# Swapping Side Chains on a Minibinder for a TerB Family Protein

The target is a TerB family tellurite resistance protein from Gammaproteobacteria. Its binding site spans helices and loops, mixing nonpolar patches with charged side chains.

Target sequence: MAIPEDISEEVSAELSATLQHAISAADDELPVTLGVVQIMMEDDLLKRMSEVGVVDPANHTAVLAELDALIENFGDDVAADSFVRARASETLSAVIENYIDHTGEELPPTLGEVRRTMHNGLVAELIGVGELEDDEEQTLYDEIDRLVDLHGDAAPAEGFLAYP

Starting binder, 88 residues: SRRRRLRKEAYNVAFELVHDFSVEAKAEGKTDFVARAPELLEEALEIAGEILAEKYDPKDVAFQLKLVGYTFRRFARLAKRLQEARAQ

Predicted starting complex, target first:
């Protein structure tokens, strides 16, 4: 089944945080699918997330049921990262990659730096060379502003790329 | 990739510290992780940096801990929102 582009906005904050932890903690050779996360949550993952305060213990059953519904709709072998609420659209990801490619390589840029550069001419430049359409501009500003509001200026922008 | 492996190790070291601090706070009768999360997170990242610098170049460690900090700051904001919701 195709995964809608905005499905992550339908995911609860608690499930999204749990998915993000599973992805961040995993060995980089291990694919993190919804099925893998389900096994982890049935073991001790939800307990540990509750111990750090990001999942309410009263919500464990509801969070498990939410994951089960995603698995029923999309399969257990789909990548969990499609369901994390912090993920940038494919279009914004392309803008971030263009910025990374052109700013040098010493430090990965932050969302704040990308936002600032987008507002200061990068989007207009990409429209001018035909890499973006005129009618995408406001949507991209709204999206980067939302990501900065949710995650902070200092968040590394490359962590939001739509899939590597 | 060596960079991605260090980032994963940095994340896991930092998470275990945040988790240990959170469990300790609960054992002391302090269940409000959120009220202490910014200071607790920054302390955990600093200690993680000291641990990892014994094995890796300190500049590389500091860089990767900056990157993983995004996830922990999101966690802190969520924990605060959950606590505020329960207080009502």
């Amino acid at each position: 089944m195709a995964i809608p582009e905005d499905i992550s906005e339908e995911v609860s904050a608690e499930l999204s945080a749990t998915l993000q932890h599973a992805i961040s903690a995993a060995d980089d050779e291990l694919p993190v699918t919804l099925g893998v996360v389900q096994i982890m949550m049935e073991d001790d993952l939800l307990k540990r997330m509750s111990e750090v305060g990001v999942v309410d213990p009263a919500n464990h059953t509801a969070v498990l049921a939410e994951l089960d519904a995603l698995i029923e709709n999309f399969g257990d072998d789909v990548a969990a990262d499609s369901f994390v609420r912090a993920r940038a659209s494919e279009t914004l990801s392309a803008v971030i990659e263009n910025y990374i490619d052109h700013t040098g390589e010493e430090l990965p840029p932050t969302l704040g730096e990308v936002r600032r550069t987008m507002h200061n001419g990068l989007v207009a430049e990409l429209i001018g060379v035909g890499e973006l359409e005129d009618d995408e501009e406001q949507t991209l500003y709204d999206e980067i502003d939302r990501l900065v509001d949710l995650h902070g200026d200092a968040a590394p922008a490359e962590g939001f790329l739509a899939y590597p | 990739s060596r960079r991605r492996r260090l980032r994963k190790e940095a994340y896991n070291v930092a998470f275990e510290l945040v988790h240990d601090f959170s469990v300790e706070a609960k054992a002391e009768g302090k269940t409000d992780f959120v009220a202490r999360a910014p200071e607790l997170l920054e302390e955990a990242l600093e200690i993680a940096g000291e641990i990892l610098a014994e094995k890796y170049d300190p500049k590389d460690v500091a860089f990767q801990l900056k990157l993983v900090g995004y996830t922990f700051r999101r966690f802190a904001r969520l924990a605060k929102r959950l606590q505020e919701a329960r207080a009502q």

At the start, the binder's helix 1 lays Tyr11 and Phe15 against target His21, while helix 3 covers the target loop from Gly53 to Asp56. All structures and binding effects here are computed predictions, not measurements. Each mutant is built from and compared with the current lead, initially this starting binder.

## Glu16 to Phe and Arg74 to His

Does swapping Glu16 to Phe and Arg74 to His hurt binding? Yes, it is predicted to hurt. On binder helix 1, Glu16 forms a salt bridge with target Arg48, whereas uncharged Phe finds no lasting partner. On helix 3, His74 trades arginine's glancing contacts for one with target Tyr163. The lost bridge is a plausible cause, though neither swap is tested alone.

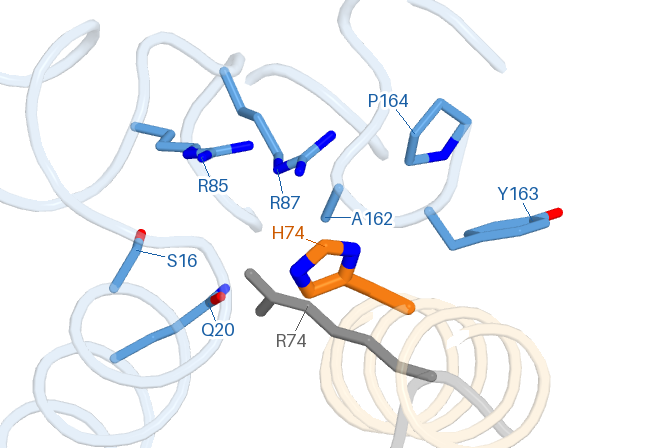
Arg74 to His near target Ser16, Gln20, Arg85 and Tyr163, with the old side chain gray, the new one orange and target residues blue. Dashes in these pictures mark polar contacts in a single prediction; a bond that most other predictions lack is treated as absent in the text.

## Lys66 to Ala and Leu82 to Tyr

Do Lys66 to Ala and Leu82 to Tyr damage binding? They do; predicted binding suffers badly, and the binder cannot be placed reliably. On its helix 3, Lys66 has no stable partner, but Leu82 nestles against target Glu14, Val54 and Val55. Tyrosine may be too bulky there, although the paired swaps leave the blame uncertain.

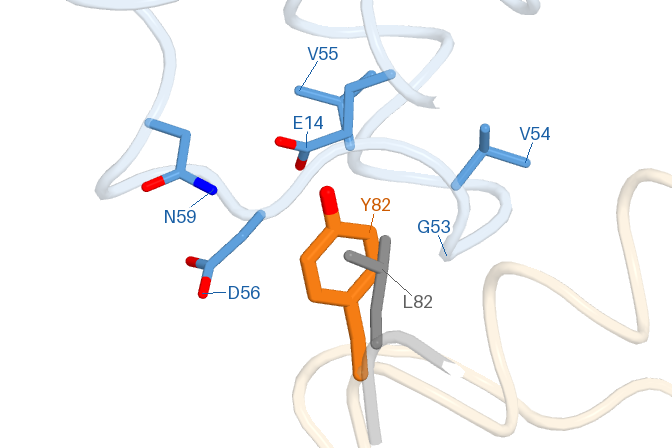
Leu82 to Tyr beside target Glu14, Val54 and Val55.

## Arg77 to Asn and Ala79 to His

After Arg77 to Asn and Ala79 to His, does the binder attach better? No, it is modelled to attach less well. Binder position 77 holds nothing steadily either way. His79 keeps alanine's contact with target Gly53 and adds a hydrogen bond to its backbone, but binder Leu82 loses target Val54 and binder Arg4 loses target Asp28. The new bond may not repay that disturbed packing.

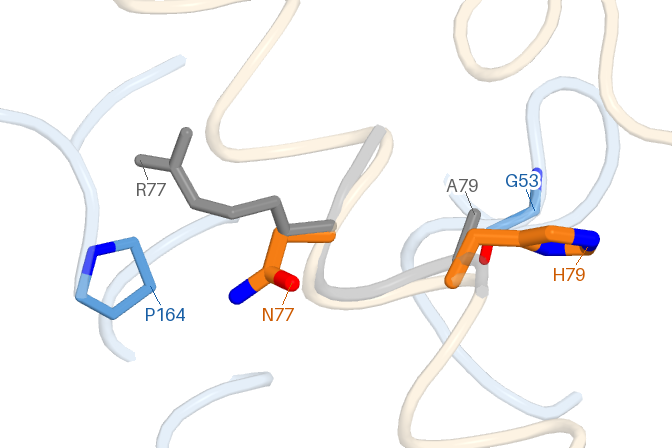
Ala79 to His and Arg77 to Asn with target Gly53 and Pro164, the old binder overlaid on the new pose.

## His19 to Phe

How does His19 to Phe look for binding? Unremarkable, with predicted binding essentially unchanged. Either ring on helix 1 rests against target Arg48, Glu51 and Val52. Phe gives up the hydrogen bond to Glu51, but binder Lys26 gains a salt bridge there, perhaps compensating. The current lead keeps His19.

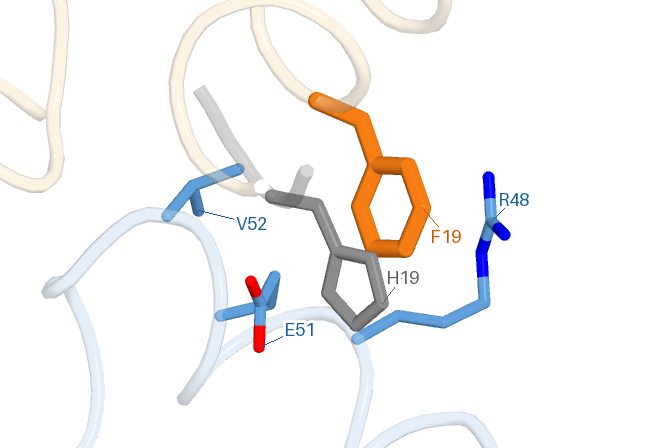
His19 to Phe against target Arg48, Glu51 and Val52.

## Arg74 to Lys and Arg77 to His

With Arg74 to Lys and Arg77 to His, does binding drop? No, it holds steady in the prediction. Binder Arg74 only grazes the target, while Lys74 hydrogen-bonds to the backbone of target Arg85. Binder position 77 remains without a lasting partner. Neither swap is carried forward.

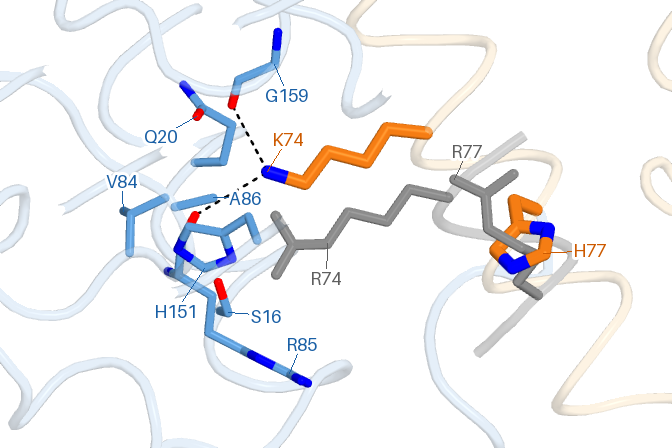
Arg74 to Lys and Arg77 to His near target Ser16, Gln20 and Arg85.

## Arg74 to Lys

Does Arg74 to Lys alone hurt binding? Yes, predicted binding falls sharply. This time the lysine merely brushes target Gly159, binder Leu82 slips off target Val54 and Val55, and binder Arg4 leaves target Asp28. Keeping a charge does not guarantee keeping an interface. The contacts do not explain why lysine is tolerated alongside His77.

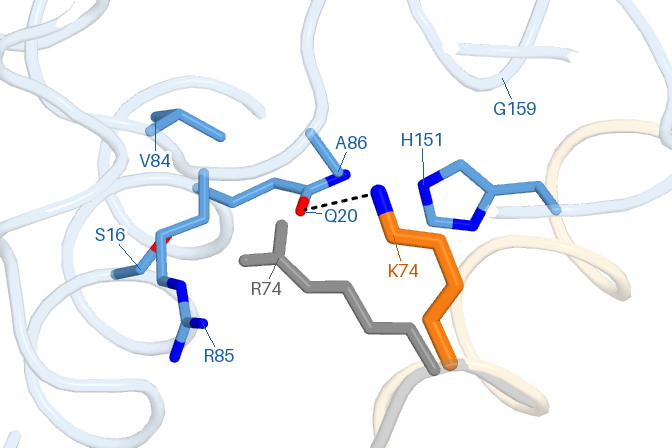
Arg74 to Lys near target Gln20, Arg85 and Gly159.

## Arg7 to Tyr

Does Arg7 to Tyr damage binding? It doesn't; predicted binding improves. Arg7, on binder helix 1, has no consistent partner, but tyrosine settles against target Ser24. Binder Arg5 also reaches target Asp28, though binder Phe15 loses target Met49. A rigid ring probably offers a better packing surface here than a flexible chain. This mutant becomes the current lead.

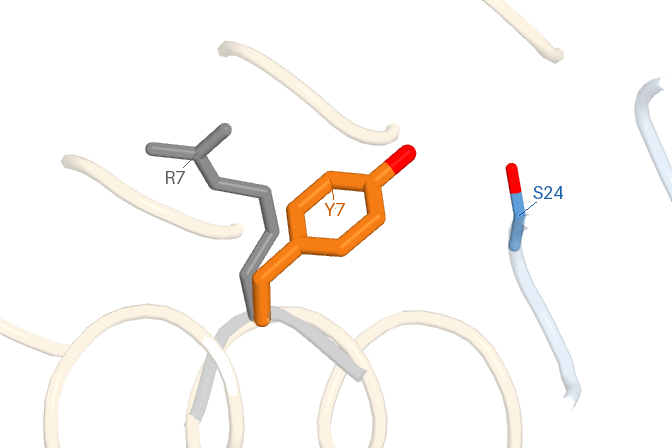
Arg7 to Tyr beside target Ser24, the old binder overlaid on the new pose.

## Ala79 to Leu

After Ala79 to Leu, does the binder attach better? No, it is predicted to attach far less well. Leucine extends alanine's contact with target Gly53 to Val54, but binder Ser22, Phe75 and Leu82 lose target Val52, His21 and Val54, respectively. In this pose, the extra bulk seems to prop the surfaces apart.

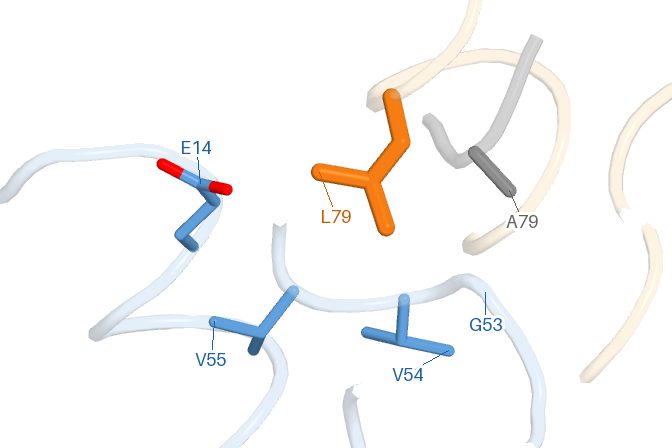
Ala79 to Leu near target Gly53 and Val54, the old binder overlaid on the new pose.

## Ala79 to Leu and Arg86 to His

How do Ala79 to Leu and Arg86 to His look for binding? Poor; computed binding deteriorates greatly. Leu79 again reaches target Val54, while binder Leu82 loses both that valine and Val55. The shorter, mostly neutral His86 gives up arginine's salt bridge to target Asp56. Since Leu79 alone is already costly, histidine's share is unclear.

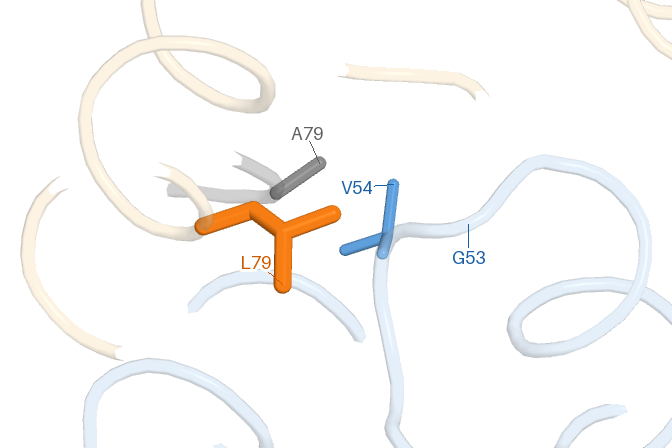
Ala79 to Leu in the double mutant, with target Gly53 and Val54 and the old binder overlaid on the new pose.

## Tyr11 to Leu and Leu82 to Met

With Tyr11 to Leu and Leu82 to Met, does binding drop? Yes, predicted binding drops steeply, and no dependable arrangement emerges. In the current lead, Tyr11 hydrogen-bonds to target His21 and lies across Ser24 and Ala25. Leucine supplies neither its ring nor its hydroxyl, and flexible Met82 may fit target Val54 and Val55 less snugly. Either swap could be responsible.

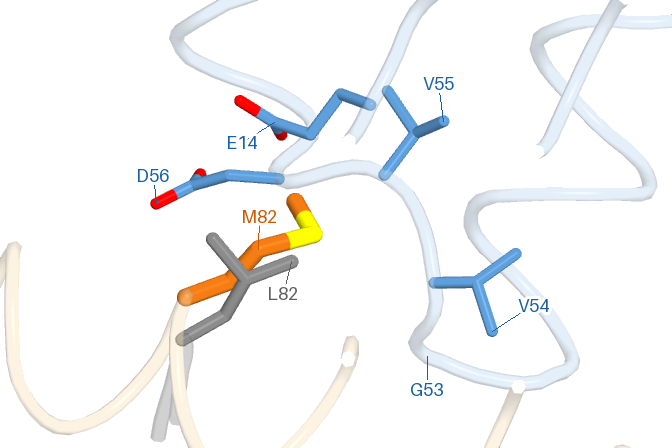
Leu82 to Met near target Glu14, Val54 and Val55, the mutant overlaid on the earlier pose.

## Leu78 to Arg

Does Leu78 to Arg hurt binding? Yes, it is predicted to hurt severely. On helix 3, Leu78 makes nonpolar contact with target Ala13 and Val54. Arginine instead hydrogen-bonds to target Ser16, and binder Ala79 and Leu82 lose target Gly53 and Val54. In this pose the charge finds no acidic partner, which may leave the lost packing uncompensated.

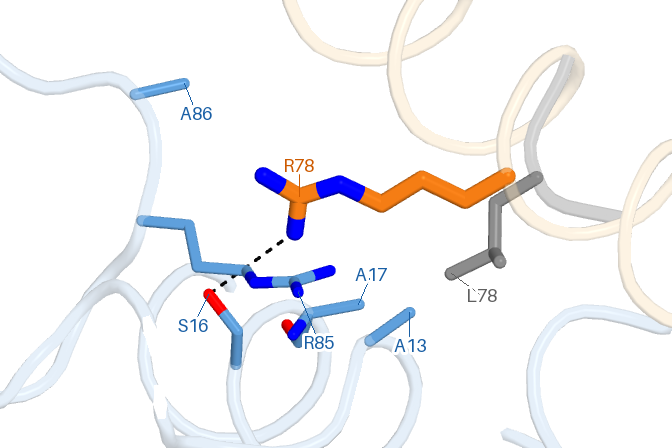
Leu78 to Arg near target Ala13 and Ser16, the old binder overlaid on the new pose.

## Lys66 to Arg and Phe75 to Val

Do Lys66 to Arg and Phe75 to Val damage binding? They do; modelled binding suffers greatly. Binder position 66 only skims the target either way. Phe75, however, spans target Ala17, Gln20, His21 and Val54, while the smaller valine keeps only Val54. The binder shifts, and its Ala79 and Leu82 lose contacts with the target loop. The missing ring is the likelier cause.

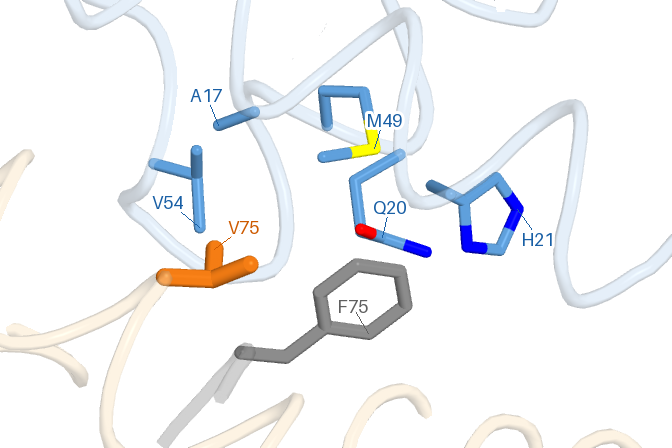
Phe75 to Val among target Ala17, Gln20, His21 and Val54.

## Leu78 to Arg and Ala79 to Leu

After Leu78 to Arg and Ala79 to Leu together, does the binder attach better? Yes, it is predicted to attach better, in a shifted pose. Where Leu78 meets target Ala13 and Val54, Arg78 lies along Gly53 and Val54, forms a salt bridge with Glu158 and hydrogen-bonds to the backbone of Pro164. Leu79 covers target Val52 as well as Gly53.

Helix 1 moves too: binder Arg4 and Arg5 stop resting on target Asp28, while Arg3 and Arg4 reach target Thr91 and Glu90. Each swap alone is very harmful, so the gain belongs to the pair. Perhaps leucine's bulk favors a position in which arginine finds its opposite charge. Both join Tyr7 in the current lead.

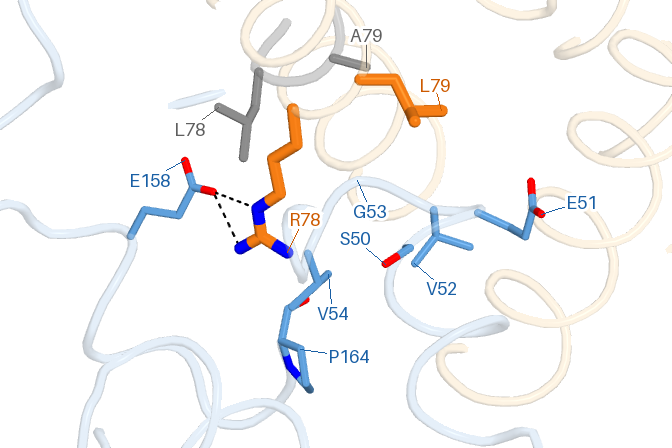
Leu78 to Arg and Ala79 to Leu with target Val52, Gly53, Val54, Glu158 and Pro164, the old binder overlaid on the new pose.

## Ser22 to Asn

How does Ser22 to Asn look for binding? Unremarkable, with computed binding about the same. Both residues hydrogen-bond from helix 1 to the backbone of target Glu51, and asparagine also bonds to its side chain. That addition may merely replace a bond to water. Ser22 stays.

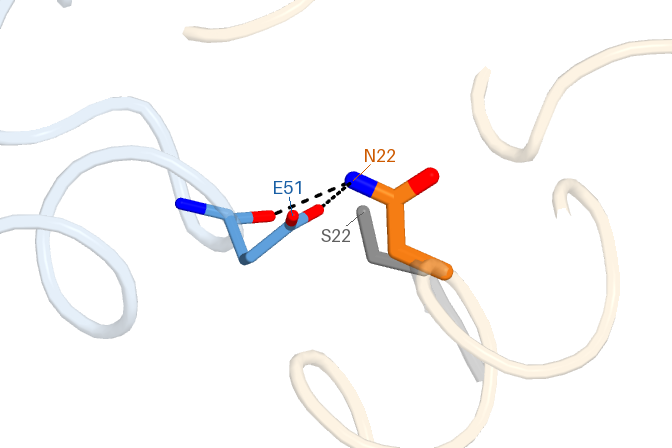
Ser22 to Asn beside target Glu51.

## Tyr7 to Arg

With Tyr7 back to Arg, does binding drop? No, it is expected to hold steady. Binder Tyr7 now touches target Glu90, Ser93, Ala94 and Tyr163 and hydrogen-bonds to Glu97. Arginine retains only Glu90 and Tyr163, but binder Lys8 gains hydrogen bonds to target Ala26 and Tyr163. Tyrosine's earlier advantage apparently depends on the pose. The current lead keeps Tyr7.

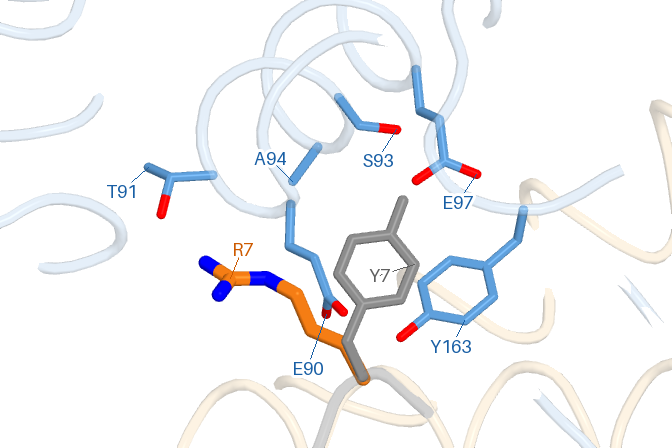
Tyr7 to Arg near target Glu90, Glu97 and Tyr163.

## Asn12 to Leu and Lys66 to Leu

Do Asn12 to Leu and Lys66 to Leu hurt binding? Yes, the predicted loss is large. Binder Asn12 hydrogen-bonds to the backbone and side chain of target Ser24, whereas leucine can only lean on Ser24 and Ala25. Binder Lys66 now has a salt bridge with target Glu131, which leucine scarcely reaches. Both swaps remove polar pairings, and their costs cannot be separated.

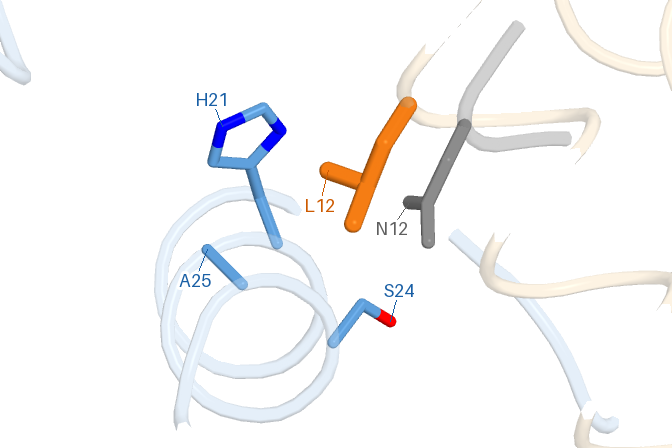
Asn12 to Leu beside target His21, Ser24 and Ala25.

## Val18 to Lys and Ser22 to Pro

Do Val18 to Lys and Ser22 to Pro damage binding? They do; predicted binding suffers heavily. Binder Val18 sits against target Val52, and binder Ser22 bonds to the backbone of target Glu51. Neither replacement keeps a stable contact. Lysine brings charge to a nonpolar spot and proline tends to disrupt helices, so both may contribute.

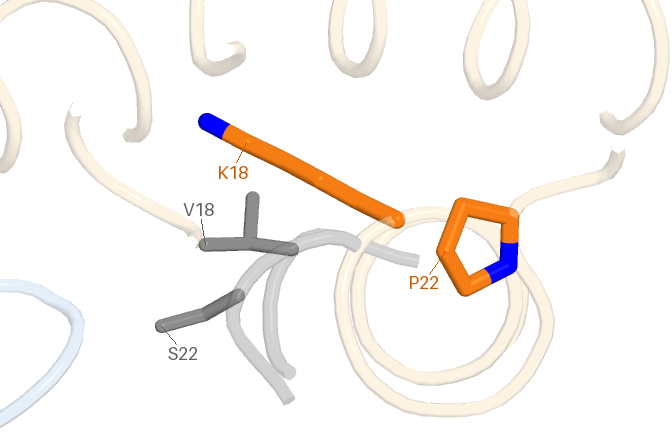
Ser22 to Pro and Val18 to Lys, the old binder overlaid on the new pose, with no target residue near enough to draw.

## Tyr11 to Ser

After Tyr11 to Ser, does the binder attach better? No, it is predicted to attach far less well, and its placement becomes uncertain. Binder Tyr11 hydrogen-bonds to target His21 and fits among His21, Ser24, Tyr163 and Pro164. Serine also has a hydroxyl, so the ring's reach and surface are probably what matter.

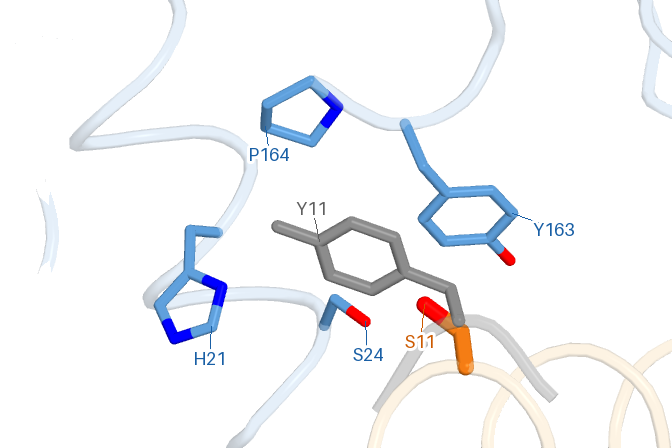
Tyr11 to Ser with target His21, Ser24, Tyr163 and Pro164, the mutant overlaid on the earlier pose.

## The resulting design and what the target favors

The best design carries Arg7 to Tyr, Leu78 to Arg and Ala79 to Leu. It is predicted to bind far better than the start, with a confidently modelled interface.

Final sequence: SRRRRLYKEAYNVAFELVHDFSVEAKAEGKTDFVARAPELLEEALEIAGEILAEKYDPKDVAFQLKLVGYTFRRFARRLKRLQEARAQ

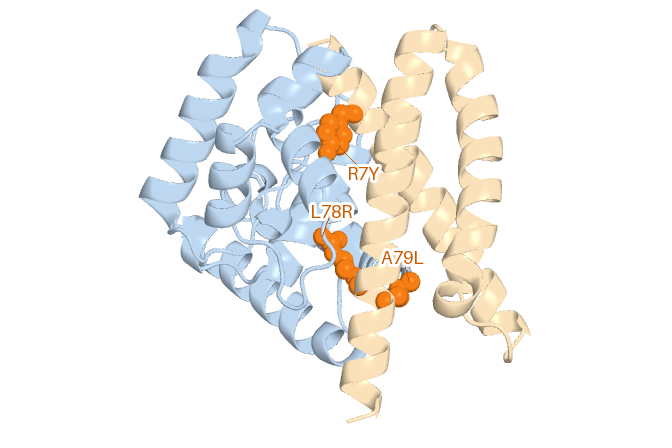
The whole final complex, with the target pale blue, the binder pale orange and side chains that differ from the start as orange spheres.

On binder helix 1, the predictions favor tyrosine at position 11, against target His21 and the target's C-terminus. Contacts and paired swaps also suggest a hydrogen-bonding residue at 12 for target Ser24, an acid at 16 for target Arg48, and nonpolar residues at 15 and 18 for target Val52. Binder positions 7 and 22 tolerate Arg and Asn, respectively, and 19 accepts Phe in the earlier pose.

On helix 3, they favor Arg78 and Leu79 together, with Phe75 and Leu82 helping to cover the target stretch from Val52 to Asp56. Positive side chains at binder positions 66, 73, 74 and 86 pair with target Glu131, Asp101, Glu97 and Asp56.

The predictions argue against shrinking binder Tyr11 or introducing Arg78 or Leu79 alone. Less directly, they discourage shrinking binder Phe75, replacing Leu82, trading paired polar residues for nonpolar ones, and placing lysine at 18 or proline at 22.